Mutating a nanobody against a Pseudomonas syringae DUF1652 protein

The target was a DUF1652 domain-containing protein from the Pseudomonas syringae group, possibly just one domain of it: MYSKPDLQRVLETAFLPSRCECVIAGETFSVKLFNPESGDIELYVTGMPLSDLASSRSIAHLVLSLREQRDLMAKMELSMRRLA

The starting binder was a 126-residue nanobody: EVQLLESGGGLVQAGDSLRLSCAASGRRSVIPTWGWFRQAPGKEREFVAAINVIGRKTYYADSVKGRFTISRDNAKNTVYLQMNSLKPEDTAIYYCAATDAVSYGYPDSESVYDYWGQGTQVTVSS

Structure prediction before any mutation:
């Protein structure tokens, strides 16, 4: 079990070089990842249950899932530019 | 600034199909979550369907499940609602909605959405 400050630190360092903002609100949390050079949003996910942060295993799974989603969003954005 | 433009509404007979479209303008990046809502005369606006960009996960109100299909075209930044087996109780103004976030929970609350269209009328005659 992690304290709230420890959870925030873990999440905010898990996505480097992307900058991460993590907000806990009530029984859910959100994660916003920014490109460190452009400042553009790479991924914004909301409404995740705090139960995803209940253990080291669930946090590791969450981080891997969010990294995969970030990569997928980047791939889709590139596809949109090429079709322009 | 994102603007949403619905189209495809009209007058049809019960049992018919209709396809609604909604396109986002003023933005080149993909919309993470689209939603459709509807408001019948004298009733509160209600959730119909939503779709996320990640995994193309879809959500439906029980009243439309099995009859309506939401889909999206990311290249055109457009969402669709295919409405089959229409009933008179489907008569409503249909609104598209969008947000910059992938919603991990069920995106059936109006507060999830930042951008709204003006609505398109769907009328189903008995």
């Amino acid at each position: 079990m992690y304290s709230k400050p420890d959870l925030q630190r873990v999440l905010e360092t898990a996505f480097l070089p992307s900058r991460c903002e993590c907000v806990i609100a009530g029984e859910t949390f959100s994660v916003k990842l920014f490109n460190p050079e452009s400042g553009d949003i790479e991924l914004y996910v909301t409404g995740m249950p705090l139960s995803d942060l209940a253990s080291s295993r669930s946090i590791a799974h969450l981080v891997l899932s969010l990294r995969e989603q970030r990569d997928l969003m980047a791939k889709m954005e590139l596809s949109m530019r090429r079709l322009a | 600034e994102v603007q949403l433009l619905e189209s495809g509404g009209g007058l049809v007979q019960a049992g018919d199909s209709l396809r609604l479209s909604c396109a986002a303008s003023g933005r080149r990046s993909v919309i993470p979550t689209w939603g459709w809502f509807r408001q019948a005369p004298g009733k509160e606006r209600e959730f119909v369907a939503a779709i996320n960009v990640i995994g193309r996960k879809t959500y439906y109100a029980d009243s439309v499940k099995g009859r309506f299909t939401i889909s999206r075209d990311n290249a055109k930044n457009t969402v669709y609602l295919q409405m089959n087996s229409l009933k008179p109780e489907d008569t409503a103004i249909y609104y598209c909605a969008a947000t910059d976030a992938v919603s991990y929970g069920y995106p059936d609350s109006e507060s999830v959405y930042d951008y709204w269209g003006q609505g398109t009328q769907v009328t189903v005659s008995s």

The site combined a strand edge and a helical face of the target, with residues numbered sequentially along each chain rather than by an antibody scheme. At the start, the binder's CDR3 ran along the strand, V102 and Y104 making backbone hydrogen bonds in the target's Y44 to T46 stretch. V30 of CDR1 and V53 and I54 of CDR2 lay against the helix, between target Q69 and M80. All structures and binding effects here are model predictions, and experiments might show otherwise. Each variant was compared with the parent sequence, meaning the best design up to that point.

The S29R variant was predicted to bind better than the starting sequence. In CDR1, serine had only grazed target E77 and M80, whereas arginine formed a salt bridge with E77 and a hydrogen bond to the backbone of target I41. Its reach and positive charge probably suited this acidic spot, and the mutation was kept.

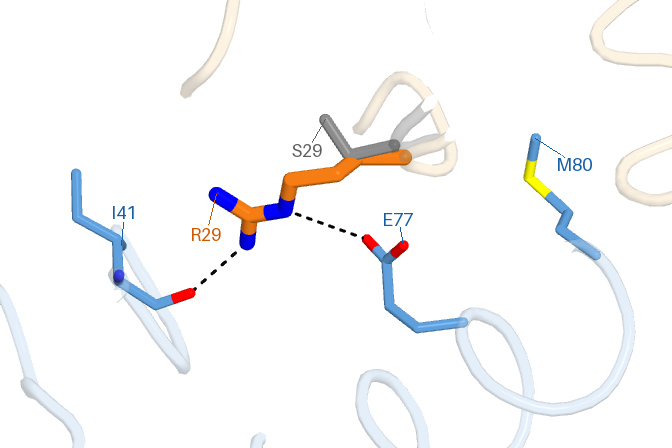
S29R near target I41, E77 and M80, with the old side chain gray, the new one orange and target residues blue. Only one of the repeated predictions is pictured each time, with dashes for its possible hydrogen bonds; some don't hold up in repeat predictions, and the text doesn't count them.

With S103A added, the binder's modelled hold tightened, and this became the parent sequence. Both side chains merely brushed target T46 from this CDR3 position, so the contacts did not explain the gain.

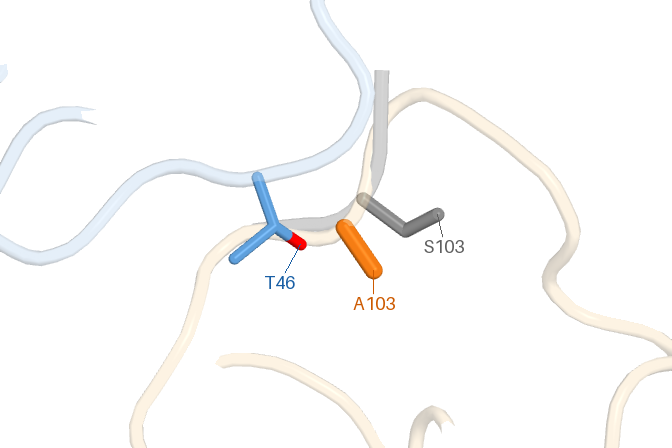
S103A beside target T46.

G105Y was likely a setback. The CDR3 glycine had been in faint contact with target T46 and G47. Tyrosine rested against G47, M48 and P49, but the binder's neighbouring Y104 lost its backbone hydrogen bond to T46. The ring may have found its new surface at the expense of the strand pairing.

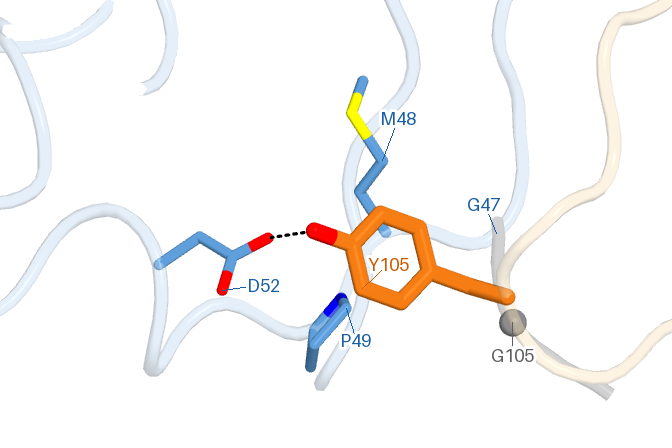
G105Y near target G47, M48, P49 and D52, with the old binder laid onto the new pose.

R29S/G105Y likely made a far looser binder than the parent sequence. It removed the arginine that had engaged target E77 and I41 while putting the bulky ring into CDR3. The complex could not be modelled with confidence, so there were no trustworthy new contacts to interpret.

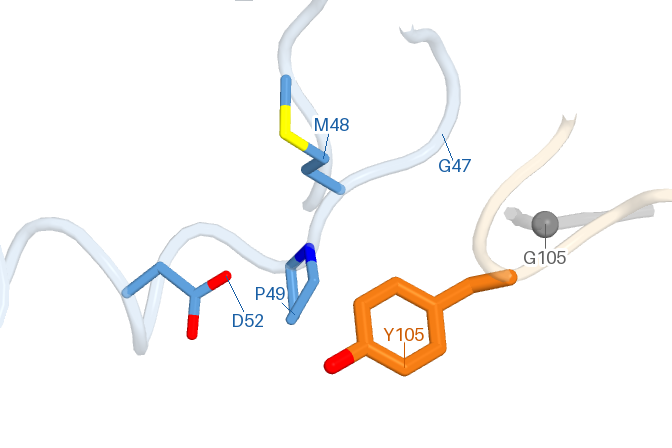
G105Y with target G47, M48, P49 and D52.

T99S/G105Y came out as affinity-reducing in the prediction. Neither threonine nor serine at CDR3 position 99 kept up contact with the target. Y105 again lay against target G47, M48 and P49, and the backbone bond from binder Y104 to target T46 was again missing, so the smaller residue at 99 offered no rescue.

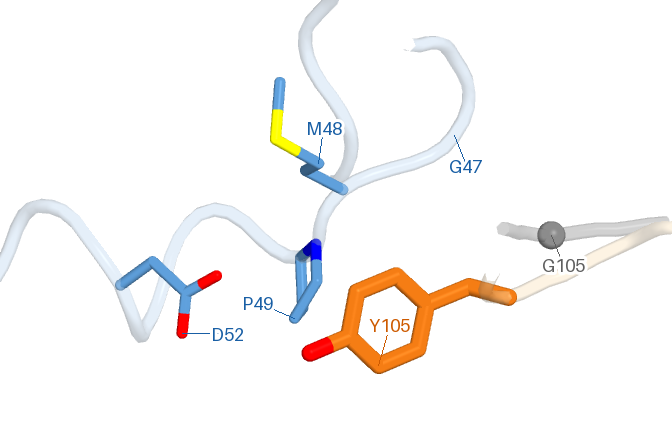
G105Y alongside target G47, M48, P49 and D52.

The R29S/A103S/Y106D variant was a worse predicted binder than the parent sequence. It undid both earlier gains, including the salt bridge to target E77, and the aspartate in CDR3 gave up the tyrosine's light touch on target T28. Binder Y104 picked up contact with target M48, evidently without making up the difference.

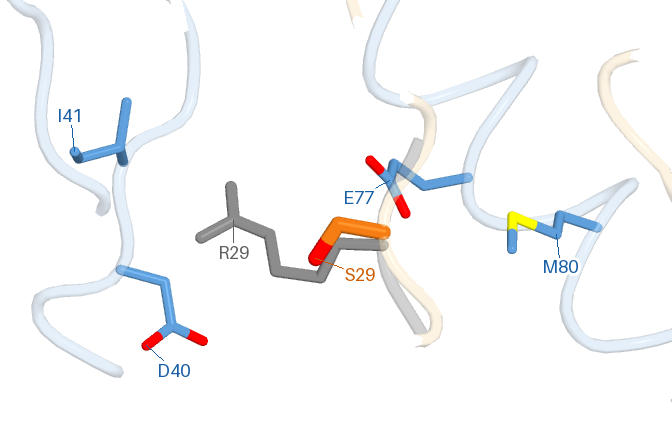
R29S near target D40, I41, E77 and M80.

With R29S/K57I, the computed hold loosened. CDR2 position 57 had no lasting target contact as lysine or isoleucine. The visible losses were in CDR1, where the arginine's bonds to target E77 and I41 disappeared and V30 stopped leaning on E77. Those could account for the result, though K57I was not tested separately.

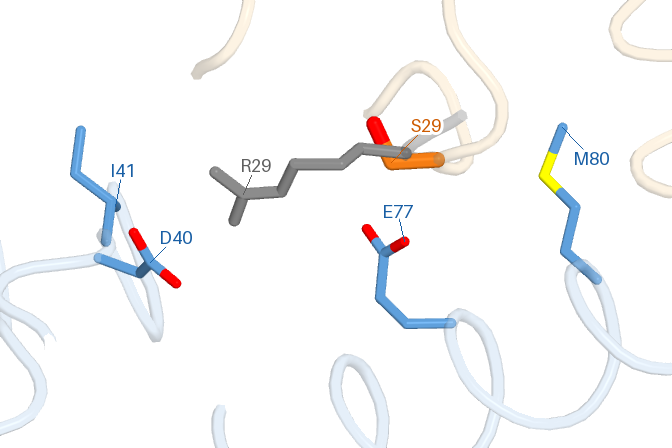
R29S with target D40, I41, E77 and M80.

R29N/I54S/Y106I was probably a step backward. Asparagine still met target E77 but could not form a salt bridge. Serine only skimmed target L72 and M76, where isoleucine had nestled against Q69, L72 and M73, and I106 lost touch with target T28. Binder Y104 also lost its contact with target V45 and a hydrogen bond to Q69. Some contacts appeared elsewhere, such as binder P32 with target M73, but with so much changed the blame could not be apportioned.

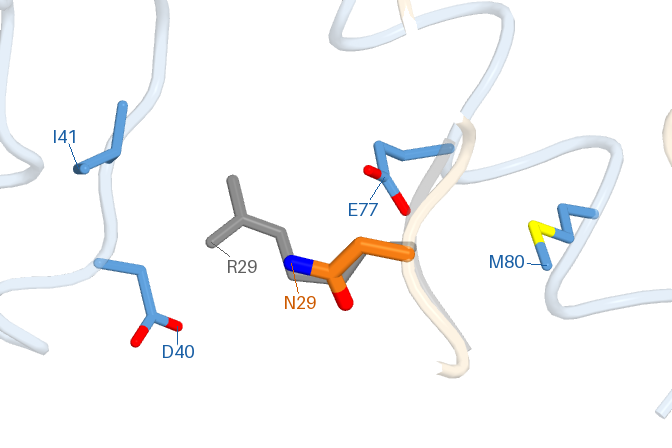
R29N near target D40, I41, E77 and M80.

Y106D alone likely made the binder looser than the parent sequence. The tyrosine's slight contact with target T28 vanished, while binder Y104 gained contact with target M48. Such small shifts gave no clear explanation.

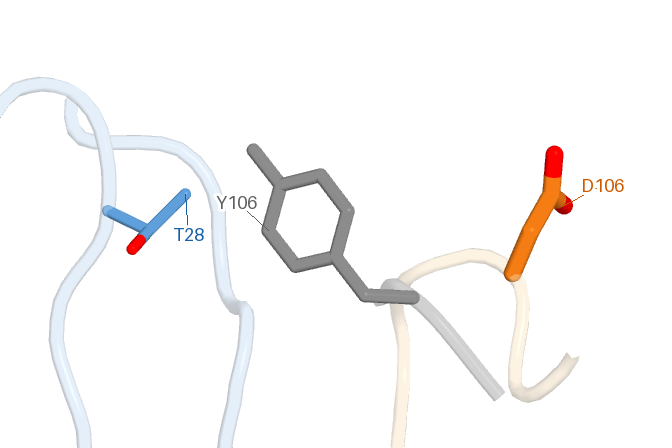
Y106D and target T28.

R29S/G55R was classed as strongly affinity-enhancing in the prediction. Position 29 lost its bonds to target E77 and I41, and the new arginine in CDR2, like the glycine before it, made no consistent target contact. The visible gain was in CDR3, where Y104 settled against target G47 and M48. An indirect effect on loop shape or electrostatics was conceivable, but the contacts left the size of the gain unexplained and G55R was never tested alone. The parent sequence now differed from the start by G55R/S103A.

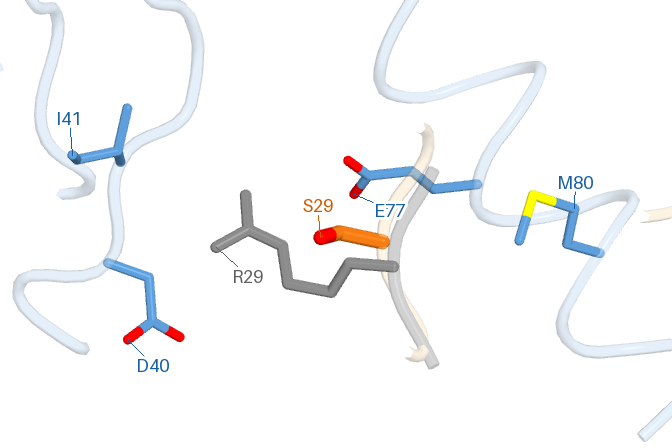
R29S beside target D40, I41, E77 and M80.

The V102D variant was predicted to bind the target far worse. Aspartate preserved this CDR3 position's backbone hydrogen bonds to target Y44 and T46 and its contact with V45. However, binder I54 and Y104 both lost their interactions with target Q69, despite gains for V30 at target E77 and Y104 at target P49. A carboxylate is costly to strip of water, and placing one against a valine probably carried that cost even with the strand pairing intact.

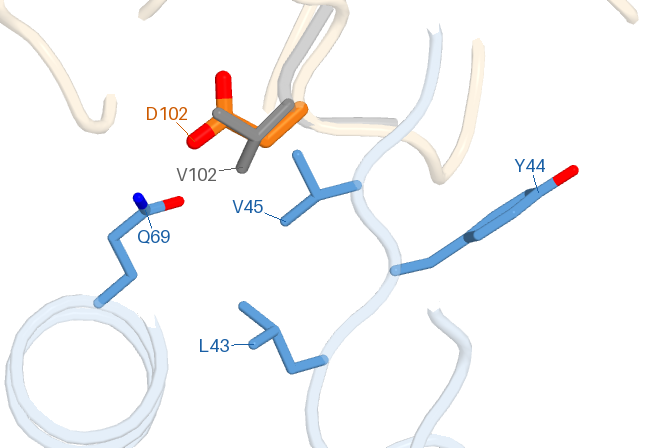
V102D among target L43, Y44, V45 and Q69.

With A103S/G105Y/Y106D, the hold was expected to tighten, and all three mutations were carried forward. Position 103 still only brushed target T46, and 106 was out of contact before and after. Where glycine had made no stable contact, Y105 now hydrogen-bonded to target T28 and lay across T28, T46 and G47. This time binder Y104 kept its backbone bond to T46, and V30 regained one to target E77. G105Y and Y106D had each fared worse alone in an earlier parent, so the ring's new placement plausibly depended on the surrounding sequence. No single mutation could be credited.

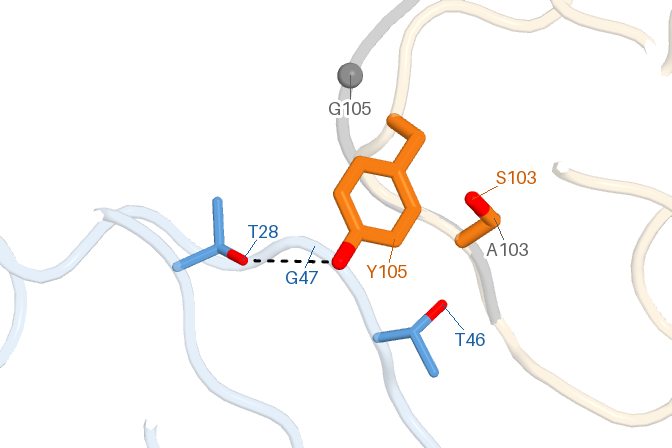
G105Y and A103S with target T28, T46 and G47.

V30I/P32L/I54L was likely a major setback. I30 kept valine's contacts with target M73, M76, E77 and M80 but lost the backbone hydrogen bond to E77. L32, also in CDR1, met M73 more fully than proline had. L54 only grazed the helix where isoleucine had sat snugly, and binder A101 came away from target T46. Every swap stayed nonpolar, which suggested that shape mattered here as well as hydrophobicity.

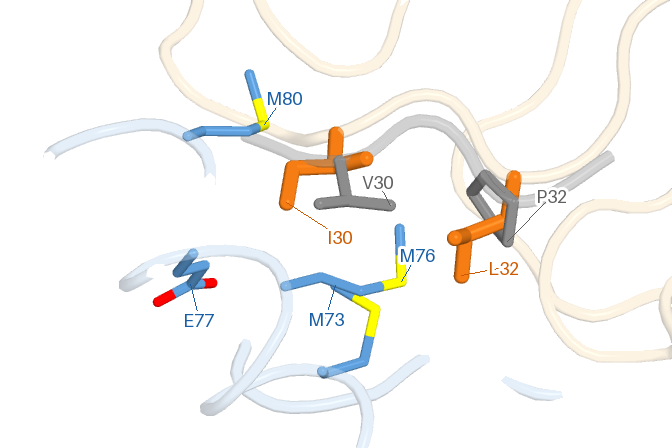
V30I and P32L against target M73, M76, E77 and M80.

S29Y/S103Q likely left the binder much looser than the parent sequence. Both residues did more than the serines they replaced, tyrosine resting on target E77 and glutamine hydrogen-bonding to target T46. But binder A101 and Y105 lost contact with T46, and Y105 lost its hydrogen bond to target T28. The new interactions may have come at the price of CDR3's fit.

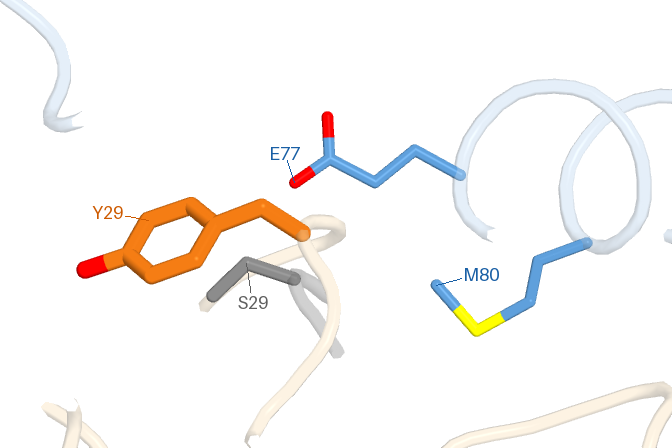
S29Y near target E77 and M80.

R28V/Y104W was computed to be strongly affinity-reducing. Binder position 28, in CDR1, stayed at the fringe of target E77 and M80. Tryptophan kept the backbone bond to target T46 and the contacts with V45, G47 and M48, and it extended to P49 and L62. It lacked tyrosine's hydroxyl, though, and the hydrogen bond to target Q69 was gone. Next door, Y105 lost its bond to target T28 and its contact with T46, so the larger ring may have displaced its neighbour.

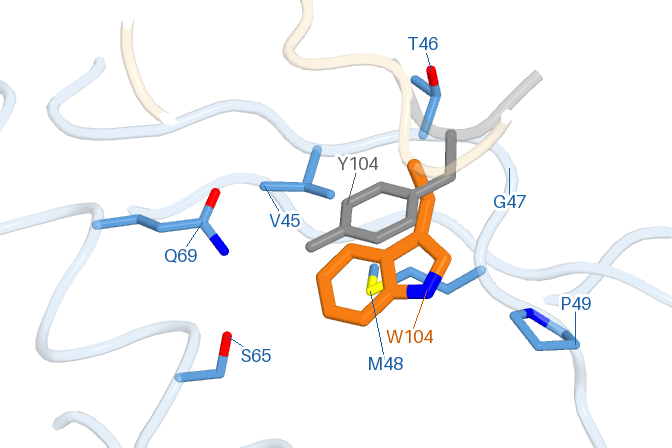
Y104W among target V45, T46, G47, M48, P49, S65 and Q69.

The V30P/S103E/Y104H variant was a far worse predicted binder than the parent sequence. Proline, which has no backbone NH, lost the hydrogen bond to target E77 along with the contact to M73. Histidine still touched target G47 and M48 but gave up V45 and the bonds to T46 and Q69. E103, in place of a serine that had skimmed T46, bonded to Q69 instead, while binder Y105 lost its hold on target T28 and T46. Both the helix and strand contacts were eroded, so no one mutation stood out as the cause.

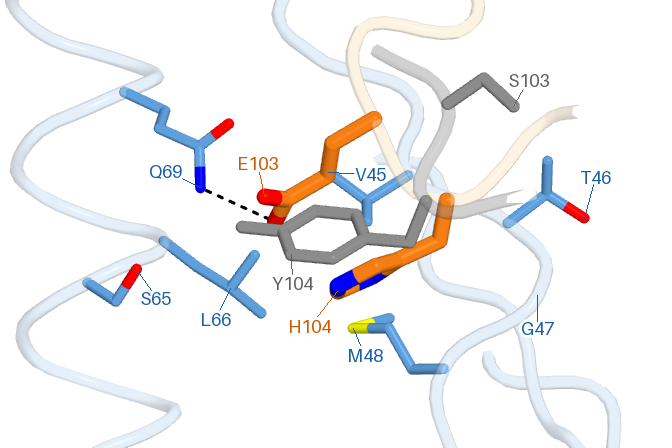
Y104H and S103E with target V45, T46, G47, M48, S65, L66 and Q69.

With I54H, the modelled hold loosened sharply. Histidine retained isoleucine's contacts with target Q69, L72 and M73 and added a hydrogen bond to Q69. Meanwhile binder Y104 lost its own bond to Q69, V102 came off target V45, and Y105 lay less closely on target T28. A flat, polar ring probably fitted this largely greasy patch poorly, with consequences that reached CDR3.

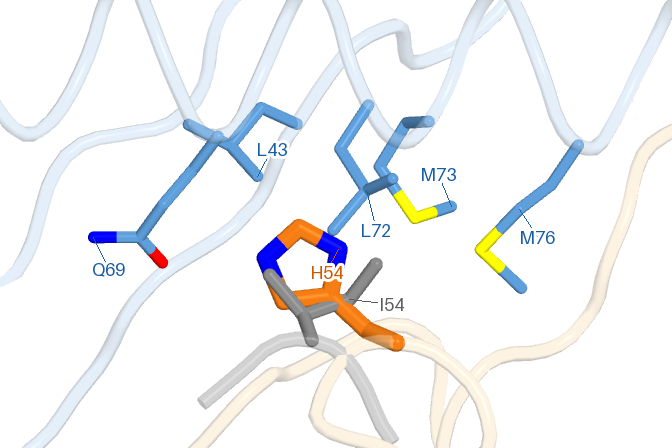
I54H against target L43, Q69, L72, M73 and M76.

R28P/I54F was likely a large step backward. Proline kept only the arginine's faint contact with target M80, losing that with E77. Phenylalanine covered target Q69, L72 and M73 as isoleucine had, and reached M76 too. The contacts did not explain the drop, which might have reflected an oversized ring, a constrained CDR1 backbone or both.

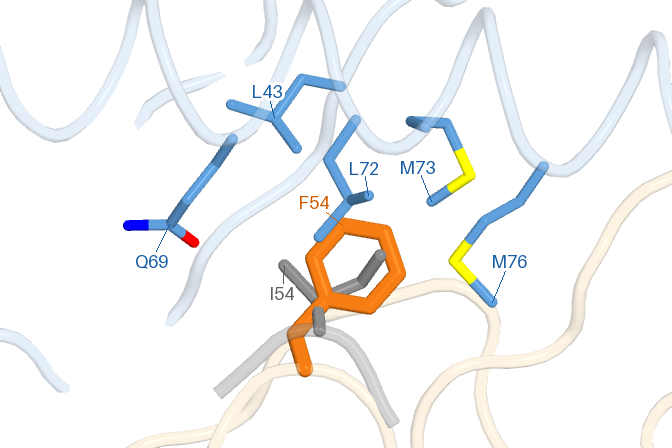
I54F against target L43, Q69, L72, M73 and M76.

The best design overall carried G55R/G105Y/Y106D relative to the start, had a confidently modelled interface and was predicted to bind far better than the starting nanobody: EVQLLESGGGLVQAGDSLRLSCAASGRRSVIPTWGWFRQAPGKEREFVAAINVIRRKTYYADSVKGRFTISRDNAKNTVYLQMNSLKPEDTAIYYCAATDAVSYYDPDSESVYDYWGQGTQVTVSS

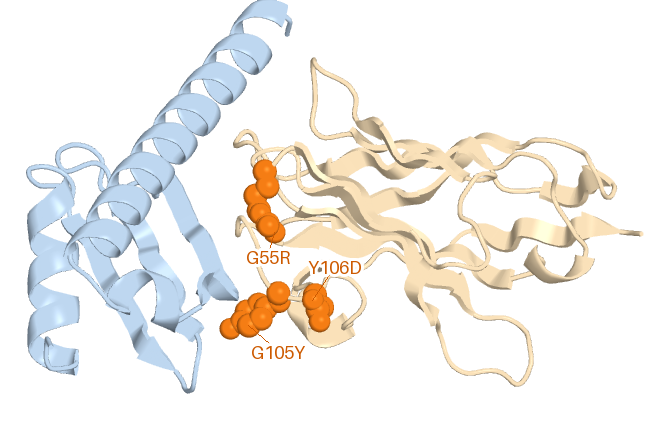
The whole final complex, with the target pale blue, the binder pale orange and side chains that differ from the start as orange spheres.

Along the target's strand, the predictions favored a CDR3 that paired its backbone with Y44 and T46 through binder V102 and Y104, with A101 resting alongside. Position 102 did far better as nonpolar valine than as aspartate. Tyrosine suited 104, where it could cover target V45, G47 and M48 and also bond to Q69. Tyrosine at 105 was favored only in the setting that included R55, S103 and D106, where it reached target T28 and left the strand pairing intact. Position 103 did best kept small, as alanine or serine.

On the helix, the predictions favored compact, beta-branched nonpolar residues: binder I54 against target Q69, L72 and M73, and V30 against M73, M76, E77 and M80, with its backbone bonded to E77. Binder V53 and framework residues R72, A75 and N77 completed the contact with target M76, M80 and L83, but were never varied. Arginine at binder position 29 improved predicted binding early on, yet the best design did without it, and R55 arrived with a large predicted gain despite making no lasting contact.

The predictions argued against a negative charge at 102 and histidine at 54, and every variant that replaced V30, I54 or Y104 fared worse, though mostly with other mutations present. An added contact or hydrogen bond was generally a poor trade when it came with the loss of Y104's bonds to target T46 or Q69, or Y105's bond to target T28.